# Editing a two-helix minibinder against a recombinase family protein

The target, a recombinase family protein from Bacillaceae: MKNNRKVIGLYTRVSSGQKAQFGQGMEQKIGIRVAKELFGQDIDIKFYVDEGFGPKCNTERNQMLKDVKQCKLDAVITYCVSRISNTFSHALKVVKEIHYSNVRFISIIEGEYTPLKLNREFKILEVLAQLERKDHAERIKKGDCV

The starting binder, 64 residues long: MSEEEKEELLRELEEYTNSQISRIEYLISKTDDEDVKEFLRFQIEKVKVKHDSYEEMINAMAEQ

Backbone model:
Amino acid sequence: MKNNRKVIGLYTRVSSGQKAQFGQGMEQKIGIRVAKELFGQDIDIKFYVDEGFGPKCNTERNQMLKDVKQCKLDAVITYCVSRISNTFSHALKVVKEIHYSNVRFISIIEGEYTPLKLNREFKILEVLAQLERKDHAERIKKGDCV
Amino acid sequence: MSEEEKEELLRELEEYTNSQISRIEYLISKTDDEDVKEFLRFQIEKVKVKHDSYEEMINAMAEQ
Repeated sequence: MKNNRKVIGLYTRVSSGQKAQFGQGMEQKIGIRVAKELFGQDIDIKFYVDEGFGPKCNTERNQMLKDVKQCKLDAVITYCVSRISNTFSHALKVVKEIHYSNVRFISIIEGEYTPLKLNREFKILEVLAQLERKDHAERIKKGDCV
Repeated sequence: MSEEEKEELLRELEEYTNSQISRIEYLISKTDDEDVKEFLRFQIEKVKVKHDSYEEMINAMAEQ
């Protein structure tokens, strides 16, 4: 509070199972490194972990967003933007809400989503969201996908 | 969509994909943890597969 020590929210979302928990551990290791590179070694990291992708699988995301609105975080880091929500359009709306609270949003593989980046890349991200929905529907139709 | 819109989307997709791969390669270069490196190399392959799928879908949309 009295110093410049940053508080970083690190969000992960994985499917259940041992293989998914191995992947979650890797995302956390990478996220910690990224947080320290961006904000220095003297930081607090608050972990938020959800399991699954259903409507009831967002408890920790919702708590994180509550902490964002209460100014408890300086930044949010996640592996990719689609960890936030199963639709890109909703994920982008959440990122904008984070920005309205003066909290930075960093995707490990997509980079920091500044307001300028969001405006510049919005079209391709919306197209990708539509393609992901279509691809998922095609896999279900063929019986290839969960 | 027009041919111009398709070409712009394909260009934007390529930039999006290349940016992700470059960022993952940077992360690989900054770690000595071989398990993390292996995980990240696998993520590059997943990004490439998704890129090819998206490229095919965009081209199919334009031909209608």

The site combines greasy patches with charged neighbours. At one end, a target helix presents Met26 and Ile30 beside Lys29 and Arg33. Target loops supply Tyr79, Ile109 and Glu110, and another helix offers Ile124, Leu125, Leu128 and Leu131. The binder lays two helices across this surface.

All structures and outcomes here come from model predictions, and none from experiment. Each round edits the template, meaning the best binder so far, and is judged against it.

## The first helix and its neighbours

How does Arg23 to Met rate: better binder, worse binder, or equivalent?

Worse, by prediction. In the binder's first helix, Arg23 rests against target Ile109, Glu110 and Gly111. With methionine, the binder cannot be placed reliably. Methionine is long but neutral, so losing a positive charge near the acidic loop may matter. The template stays.

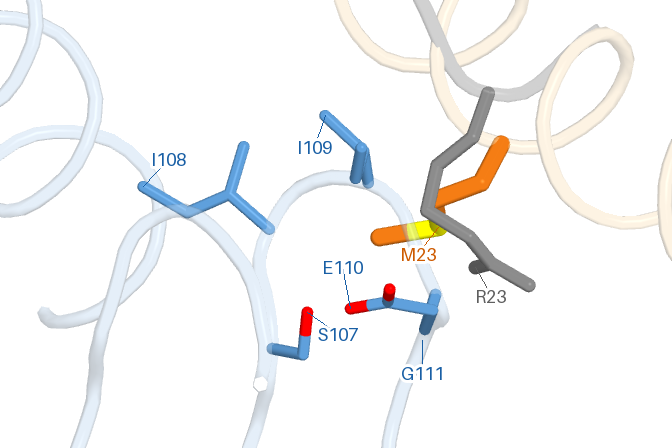
Arg23 to Met beside target Ile109, Glu110 and Gly111, with the old side chain gray, the new one orange and target residues blue. Here and below, any dashes link polar atoms that lie close in one sampled model; the text goes by what most predictions agree on, which may be fewer bonds.

True or false: Glu12 to Pro, Tyr16 to Gly and Ser53 to Tyr together would boost affinity?

False; predicted affinity falls sharply, and the edits are dropped. In the template, Glu12 touches target Ile124, Tyr16 hydrogen-bonds to target Glu110 and meets Leu125 and Leu128, and binder Ser53 has no lasting partner. The variant has no trustworthy bound structure. Proline and glycine both tend to destabilize helices, and glycine also removes the ring.

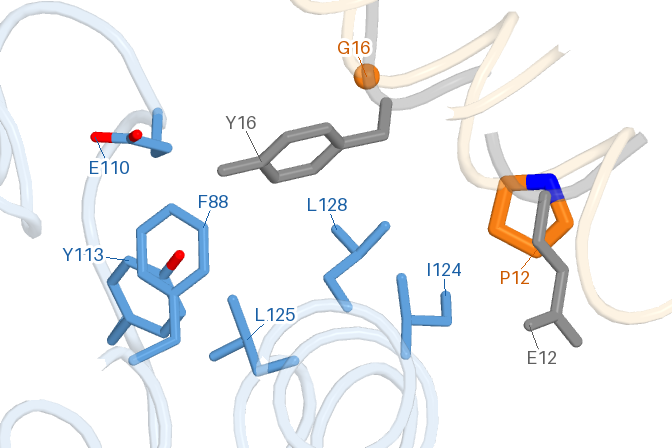
Tyr16 to Gly and Glu12 to Pro, near target Glu110, Ile124, Leu125 and Leu128.

Do Glu12 to Asp and Tyr16 to Trp make the binder less effective?

No, it is predicted to be more effective, and both edits enter the template. Asp12 still touches target Ile124. Trp16 gives up the hydrogen bond but lies against target Glu110 and Leu125, while the binder's second helix loses contact with target Glu132 and Asp135. The broader ring may compensate, though neither edit is tested alone.

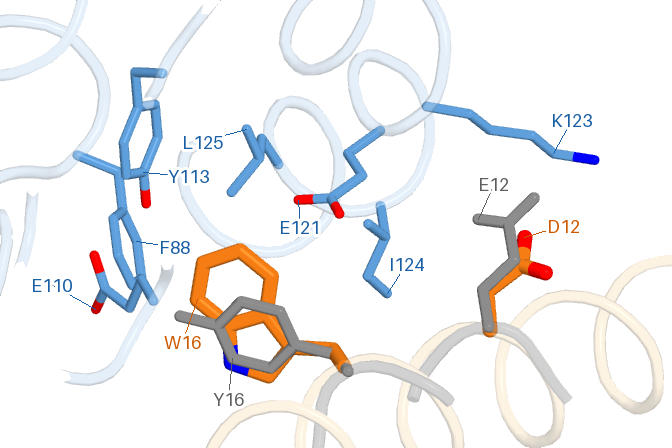
Tyr16 to Trp and Glu12 to Asp, near target Glu110, Ile124 and Leu125.

Would a variant with Leu9 to Ile, Trp16 to Ile and Tyr54 to Glu outcompete the template?

No, it is expected to lose badly. Ile9 keeps target Val127 and adds Ile124, but binder Ile16 trades target Glu110 and Leu125 for Ile124, and binder Asp12 and Arg23 lose contacts. On the second helix, Glu54 puts a charge against target Leu128 where a ring used to sit. Losing either aromatic residue could be costly.

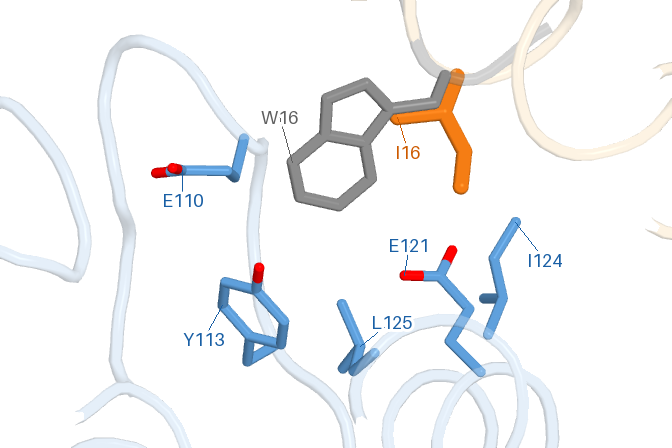
Trp16 to Ile, with target Glu110, Ile124 and Leu125.

## Around target Ile30 and Ile109

Evaluate Val36 to Trp with Met57 to His: better, worse, or equivalent?

A much worse binder in the model, so neither edit is kept. Both positions are on the second helix, where Val36 meets target Lys29 and Ile30, and Met57 meets target Leu131. No dependable placement emerges for the variant. Tryptophan may crowd its neighbours, or polar histidine may suit the leucine poorly.

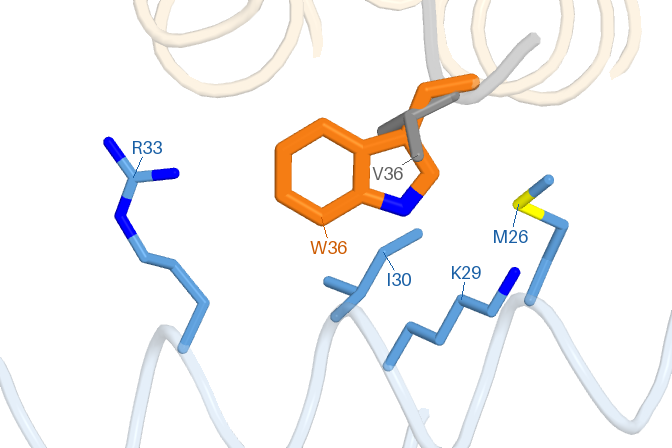
Val36 to Trp, with target Met26, Lys29, Ile30 and Arg33.

True or false: Arg23 to Pro would raise affinity for the target?

False; computed affinity drops steeply, and arginine stays. Its contact with the target's Ile109 loop gives way to an uncertain binding position. Proline removes both reach and charge, and probably disrupts the helix, which could explain why it fares worse than methionine.

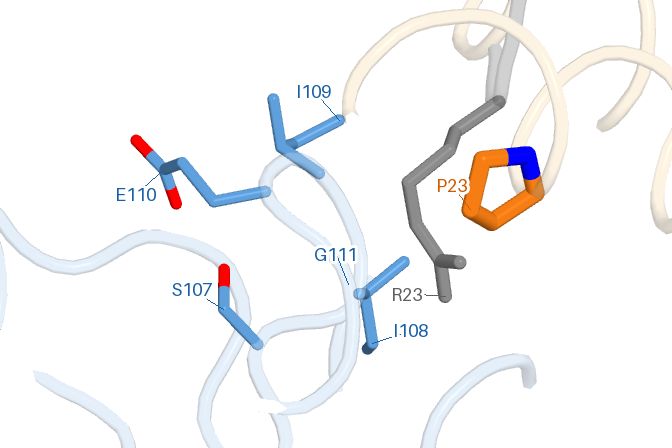
Arg23 to Pro, beside target Ile109, Glu110 and Gly111.

Does Leu40 to Pro render the binder less effective?

Yes, less effective according to the prediction, so leucine remains. Leu40 leans on target Ile30, whereas Pro40 makes no consistent contact, and binder Val36 also lets go of that isoleucine. A new hydrogen bond from binder Arg23 to the backbone of target Ile109 apparently cannot offset the lost packing and likely strain in the second helix.

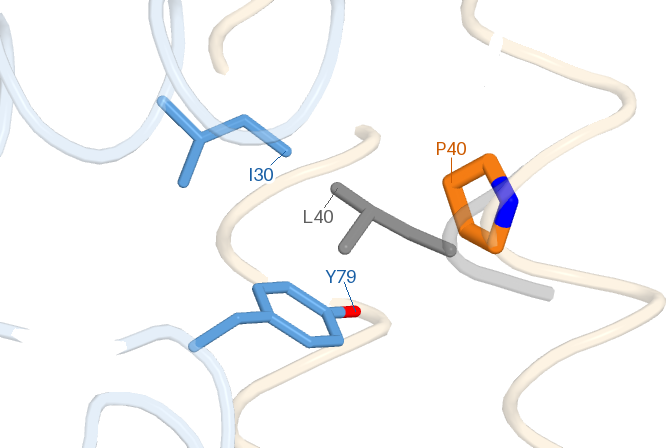
Leu40 to Pro, with target Ile30 and Tyr79.

Would Arg23 to Leu with Gln43 to Met beat the template to the target?

No, the model has it losing by a wide margin. In the template, Arg23 lies along the target's Ile109 loop and Gln43 touches target Tyr79. The variant's placement is too uncertain to read new contacts. Both edits remove polar groups, and the result fits the earlier losses at position 23 without isolating that edit.

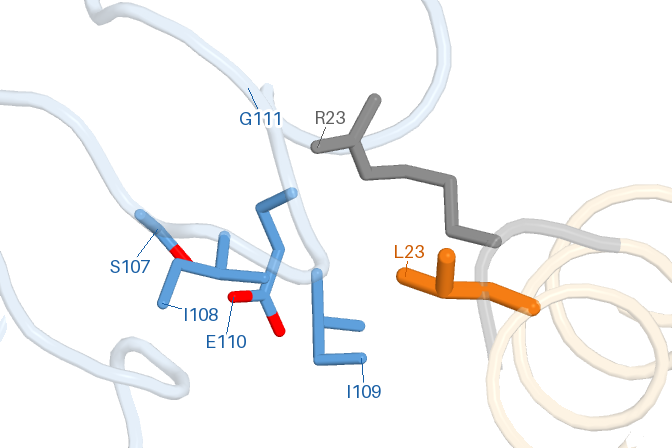
Arg23 to Leu, beside the target stretch from Ser107 to Gly111.

How do Leu13 to Gly and Ile24 to Val rate together: better, worse, or equivalent?

Far worse in predicted binding, and the template is unchanged. Leu13 only grazes target Ile124, while Ile24 sits against target Ile109. With both shortened, no convincing complex forms. Glycine may loosen the first helix, and valine may fall short of the loop.

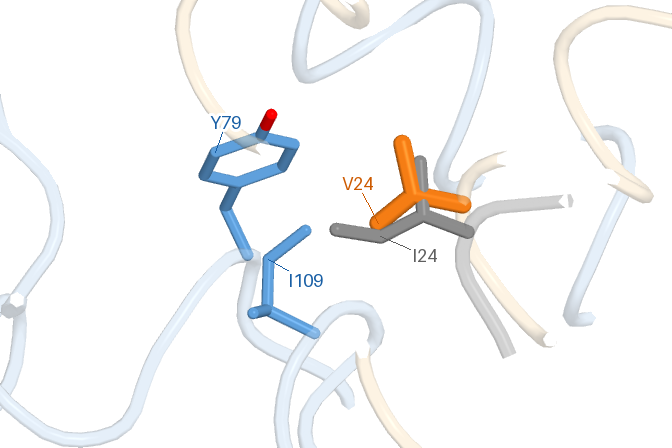
Ile24 to Val, with target Tyr79 and Ile109.

## The target helix from Phe22 to Arg33

True or false: Val36 to Glu would strengthen binding?

True, modelled affinity goes up, and Glu36 joins the template. Valine simply touches target Lys29 and Ile30. Glutamate lies against target Met26 and Ile30 and forms salt bridges with Lys29 and Arg33. This edit stands alone, so the gain is its own, probably because its carbon stem preserves packing while its acidic tip reaches the positive charges.

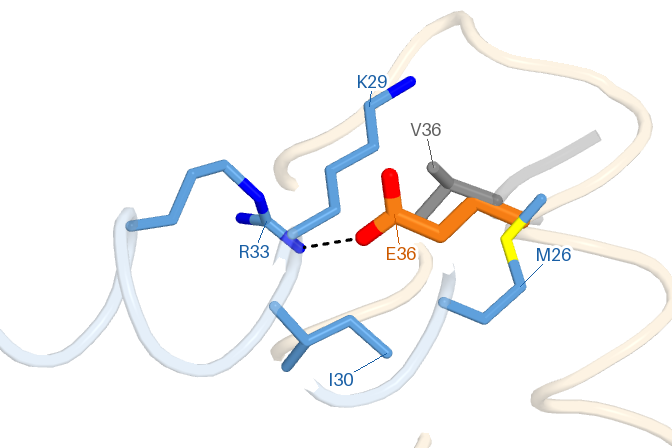
Val36 to Glu, among target Met26, Lys29, Ile30 and Arg33.

Do Trp16 to Tyr, Glu36 to Val and Phe39 to Trp leave the binder less effective?

Yes, it is predicted to be much less effective, and the set is discarded. Tyr16 regains its hydrogen bond to target Glu110 but lacks tryptophan's current contact with Leu128. Binder Val36 forfeits the salt bridges, while Trp39 extends to target Gly23 and Tyr79. Undoing earlier accepted edits plausibly outweighs that extra coverage.

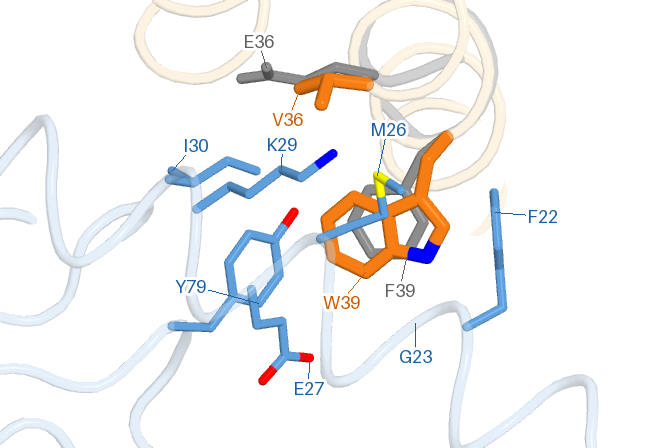
Phe39 to Trp and Glu36 to Val, with target Phe22, Met26, Lys29, Ile30 and Tyr79.

Would a variant carrying Ile24 to Leu and Phe39 to Trp outcompete the template?

Yes, the prediction suggests it would, and it becomes the template. Leu24 keeps target Ile109, which binder Gln20 now touches too. Trp39 retains phenylalanine's contacts with target Phe22, Met26, Glu27 and Ile30, and adds Gly23 and Tyr79. The larger ring seems to fill this patch well, now with binder Trp16 and Glu36 intact, though Leu24 may share the credit.

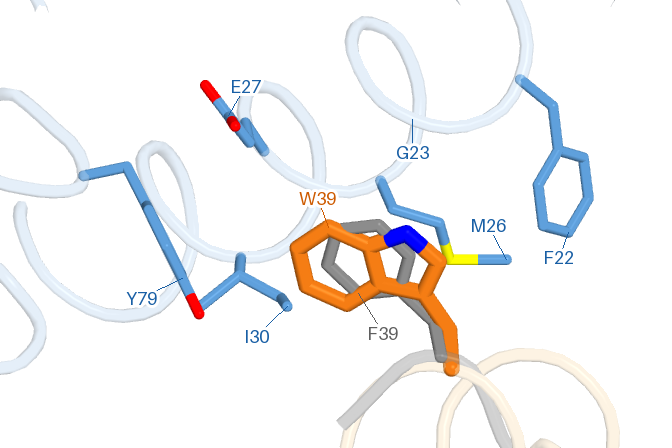
Phe39 to Trp, among target Phe22, Gly23, Met26, Glu27, Ile30 and Tyr79.

## The Ile109 loop and the flanking helices

Evaluate Arg23 to Val, Asp35 to Gly and Gln43 to Tyr: better, worse, or equivalent?

Much worse, as computed, so none is kept. Val23 holds target Ile109 but misses Glu110 and Gly111. Gly35 skims target Phe22 and Met26, and Tyr43 meets target Tyr79, much as their predecessors do. Elsewhere, binder Trp39 loses target Ile30 and Tyr79, and Gln20 loses target Glu110. New contacts from binder Trp16 and Ser19 to target Glu121 seem insufficient to compensate.

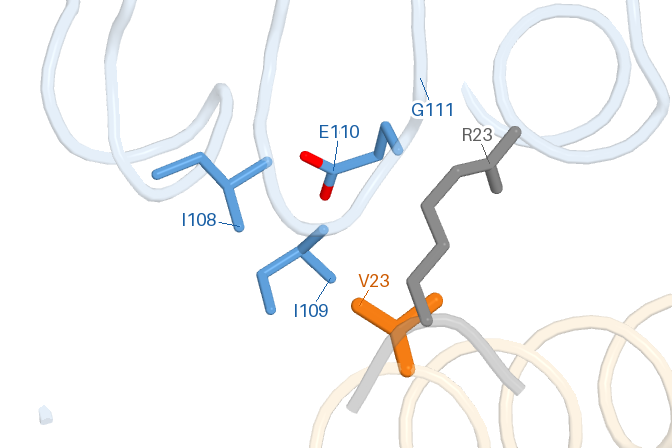
Arg23 to Val, beside target Ile108, Ile109, Glu110 and Gly111.

True or false: Gln20 to Phe, Lys30 to Met and Tyr54 to Val would boost affinity?

False; expected affinity is far lower, and the template stands. Phe20 keeps target Ile109 and Glu110, and binder position 30 still only brushes target Arg33. Val54 reaches target Leu128 but no longer Leu131, and binder Asp12 leaves target Ile124. Thinner cover over the leucines may contribute, though these modest changes do not fully explain so large a loss.

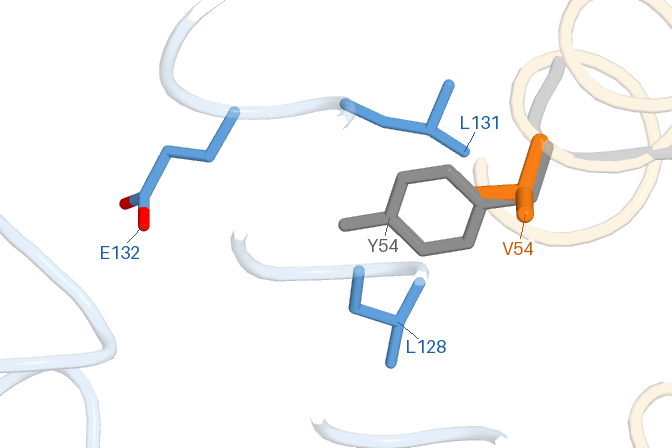
Tyr54 to Val, with target Leu128, Leu131 and Glu132.

Does pairing Arg23 to Val with Tyr54 to Met make the binder less effective?

Yes, far less effective in the model, and both are dropped. Val23 hardly reaches the target loop, Met54 keeps target Leu128 but loses Leu131, and binder Gln20 leaves target Glu110. Binder Glu15 gains a salt bridge to target Arg120 and Trp16 reaches target Glu121, apparently too little to repay those losses.

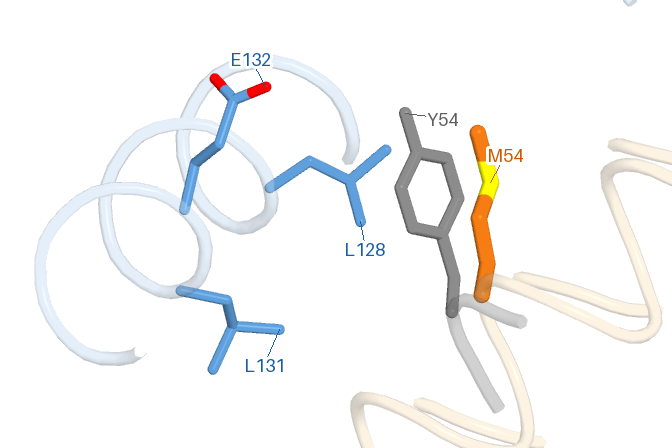
Tyr54 to Met, with target Leu128, Leu131 and Glu132.

Would Leu9 to Ala, Leu27 to His and Met61 to Ala together outcompete the template?

Yes, the variant is predicted to win, and all three edits are kept. His27 preserves leucine's contact with target Ile30 and adds a hydrogen bond to target Arg33. Ala9 eases off target Val127, while Ala61 still meets target Leu131. Binder Glu15 pairs with target Arg120, and binder Trp16 and Ser19 engage target Glu121, although Glu36 slips off target Ile30. Histidine seems suited to this boundary between greasy and charged surface, but its share of the gain is unknown.

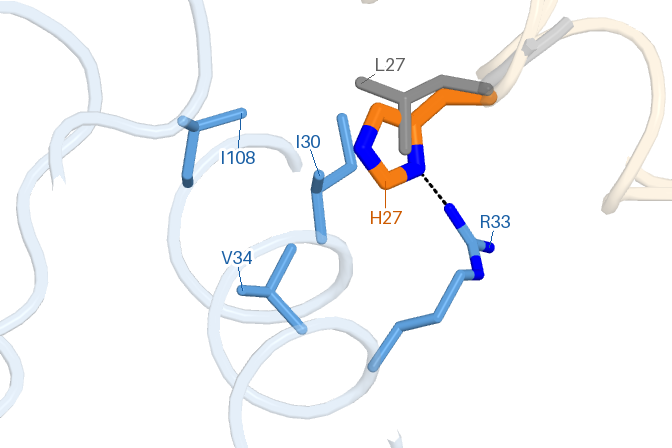
Leu27 to His, with target Ile30, Arg33, Val34 and Ile108.

## The whole interface

The best design, predicted to bind far better than the starting one: MSEEEKEEALRDLEEWTNSQISRLEYHISKTDDEDEKEWLRFQIEKVKVKHDSYEEMINAAAEQ

It carries Leu9 to Ala, Glu12 to Asp, Tyr16 to Trp, Ile24 to Leu, Leu27 to His, Val36 to Glu, Phe39 to Trp and Met61 to Ala.

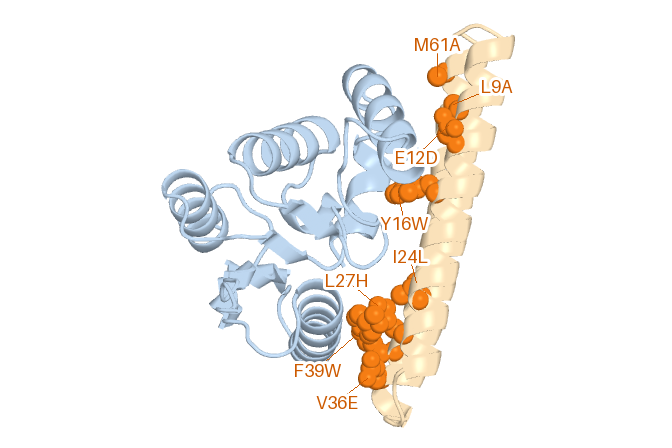
The final complex, with the target pale blue, the binder pale orange and side chains that differ from the start as orange spheres.

The predictions favor large aromatic side chains over the greasy patches: binder Trp16 on target Ile124, Leu125 and Leu128, Trp39 across target Phe22, Met26, Ile30 and Tyr79, and Tyr54 on target Phe88 and Leu128. Evidence for each comes from combined edits. Binder Leu24 and Leu40 add nonpolar contact with target Ile109 and Ile30, respectively.

Around this core, they favor complementary charges and hydrogen bonds. The clearest cases are binder Glu36, facing target Lys29 and Arg33, and binder Arg23, which ends up on target Ile109 with a salt bridge to Glu121. In the final model, binder His27 also bonds to target Arg33, and acidic binder residues 8, 12 and 15 meet target Lys123 or Arg120.

They disfavor proline in the helices, and every variant introducing glycine also loses, although always alongside other edits. Every tested replacement of binder Arg23 or Tyr54 comes with weaker predicted binding, even when new contacts appear elsewhere.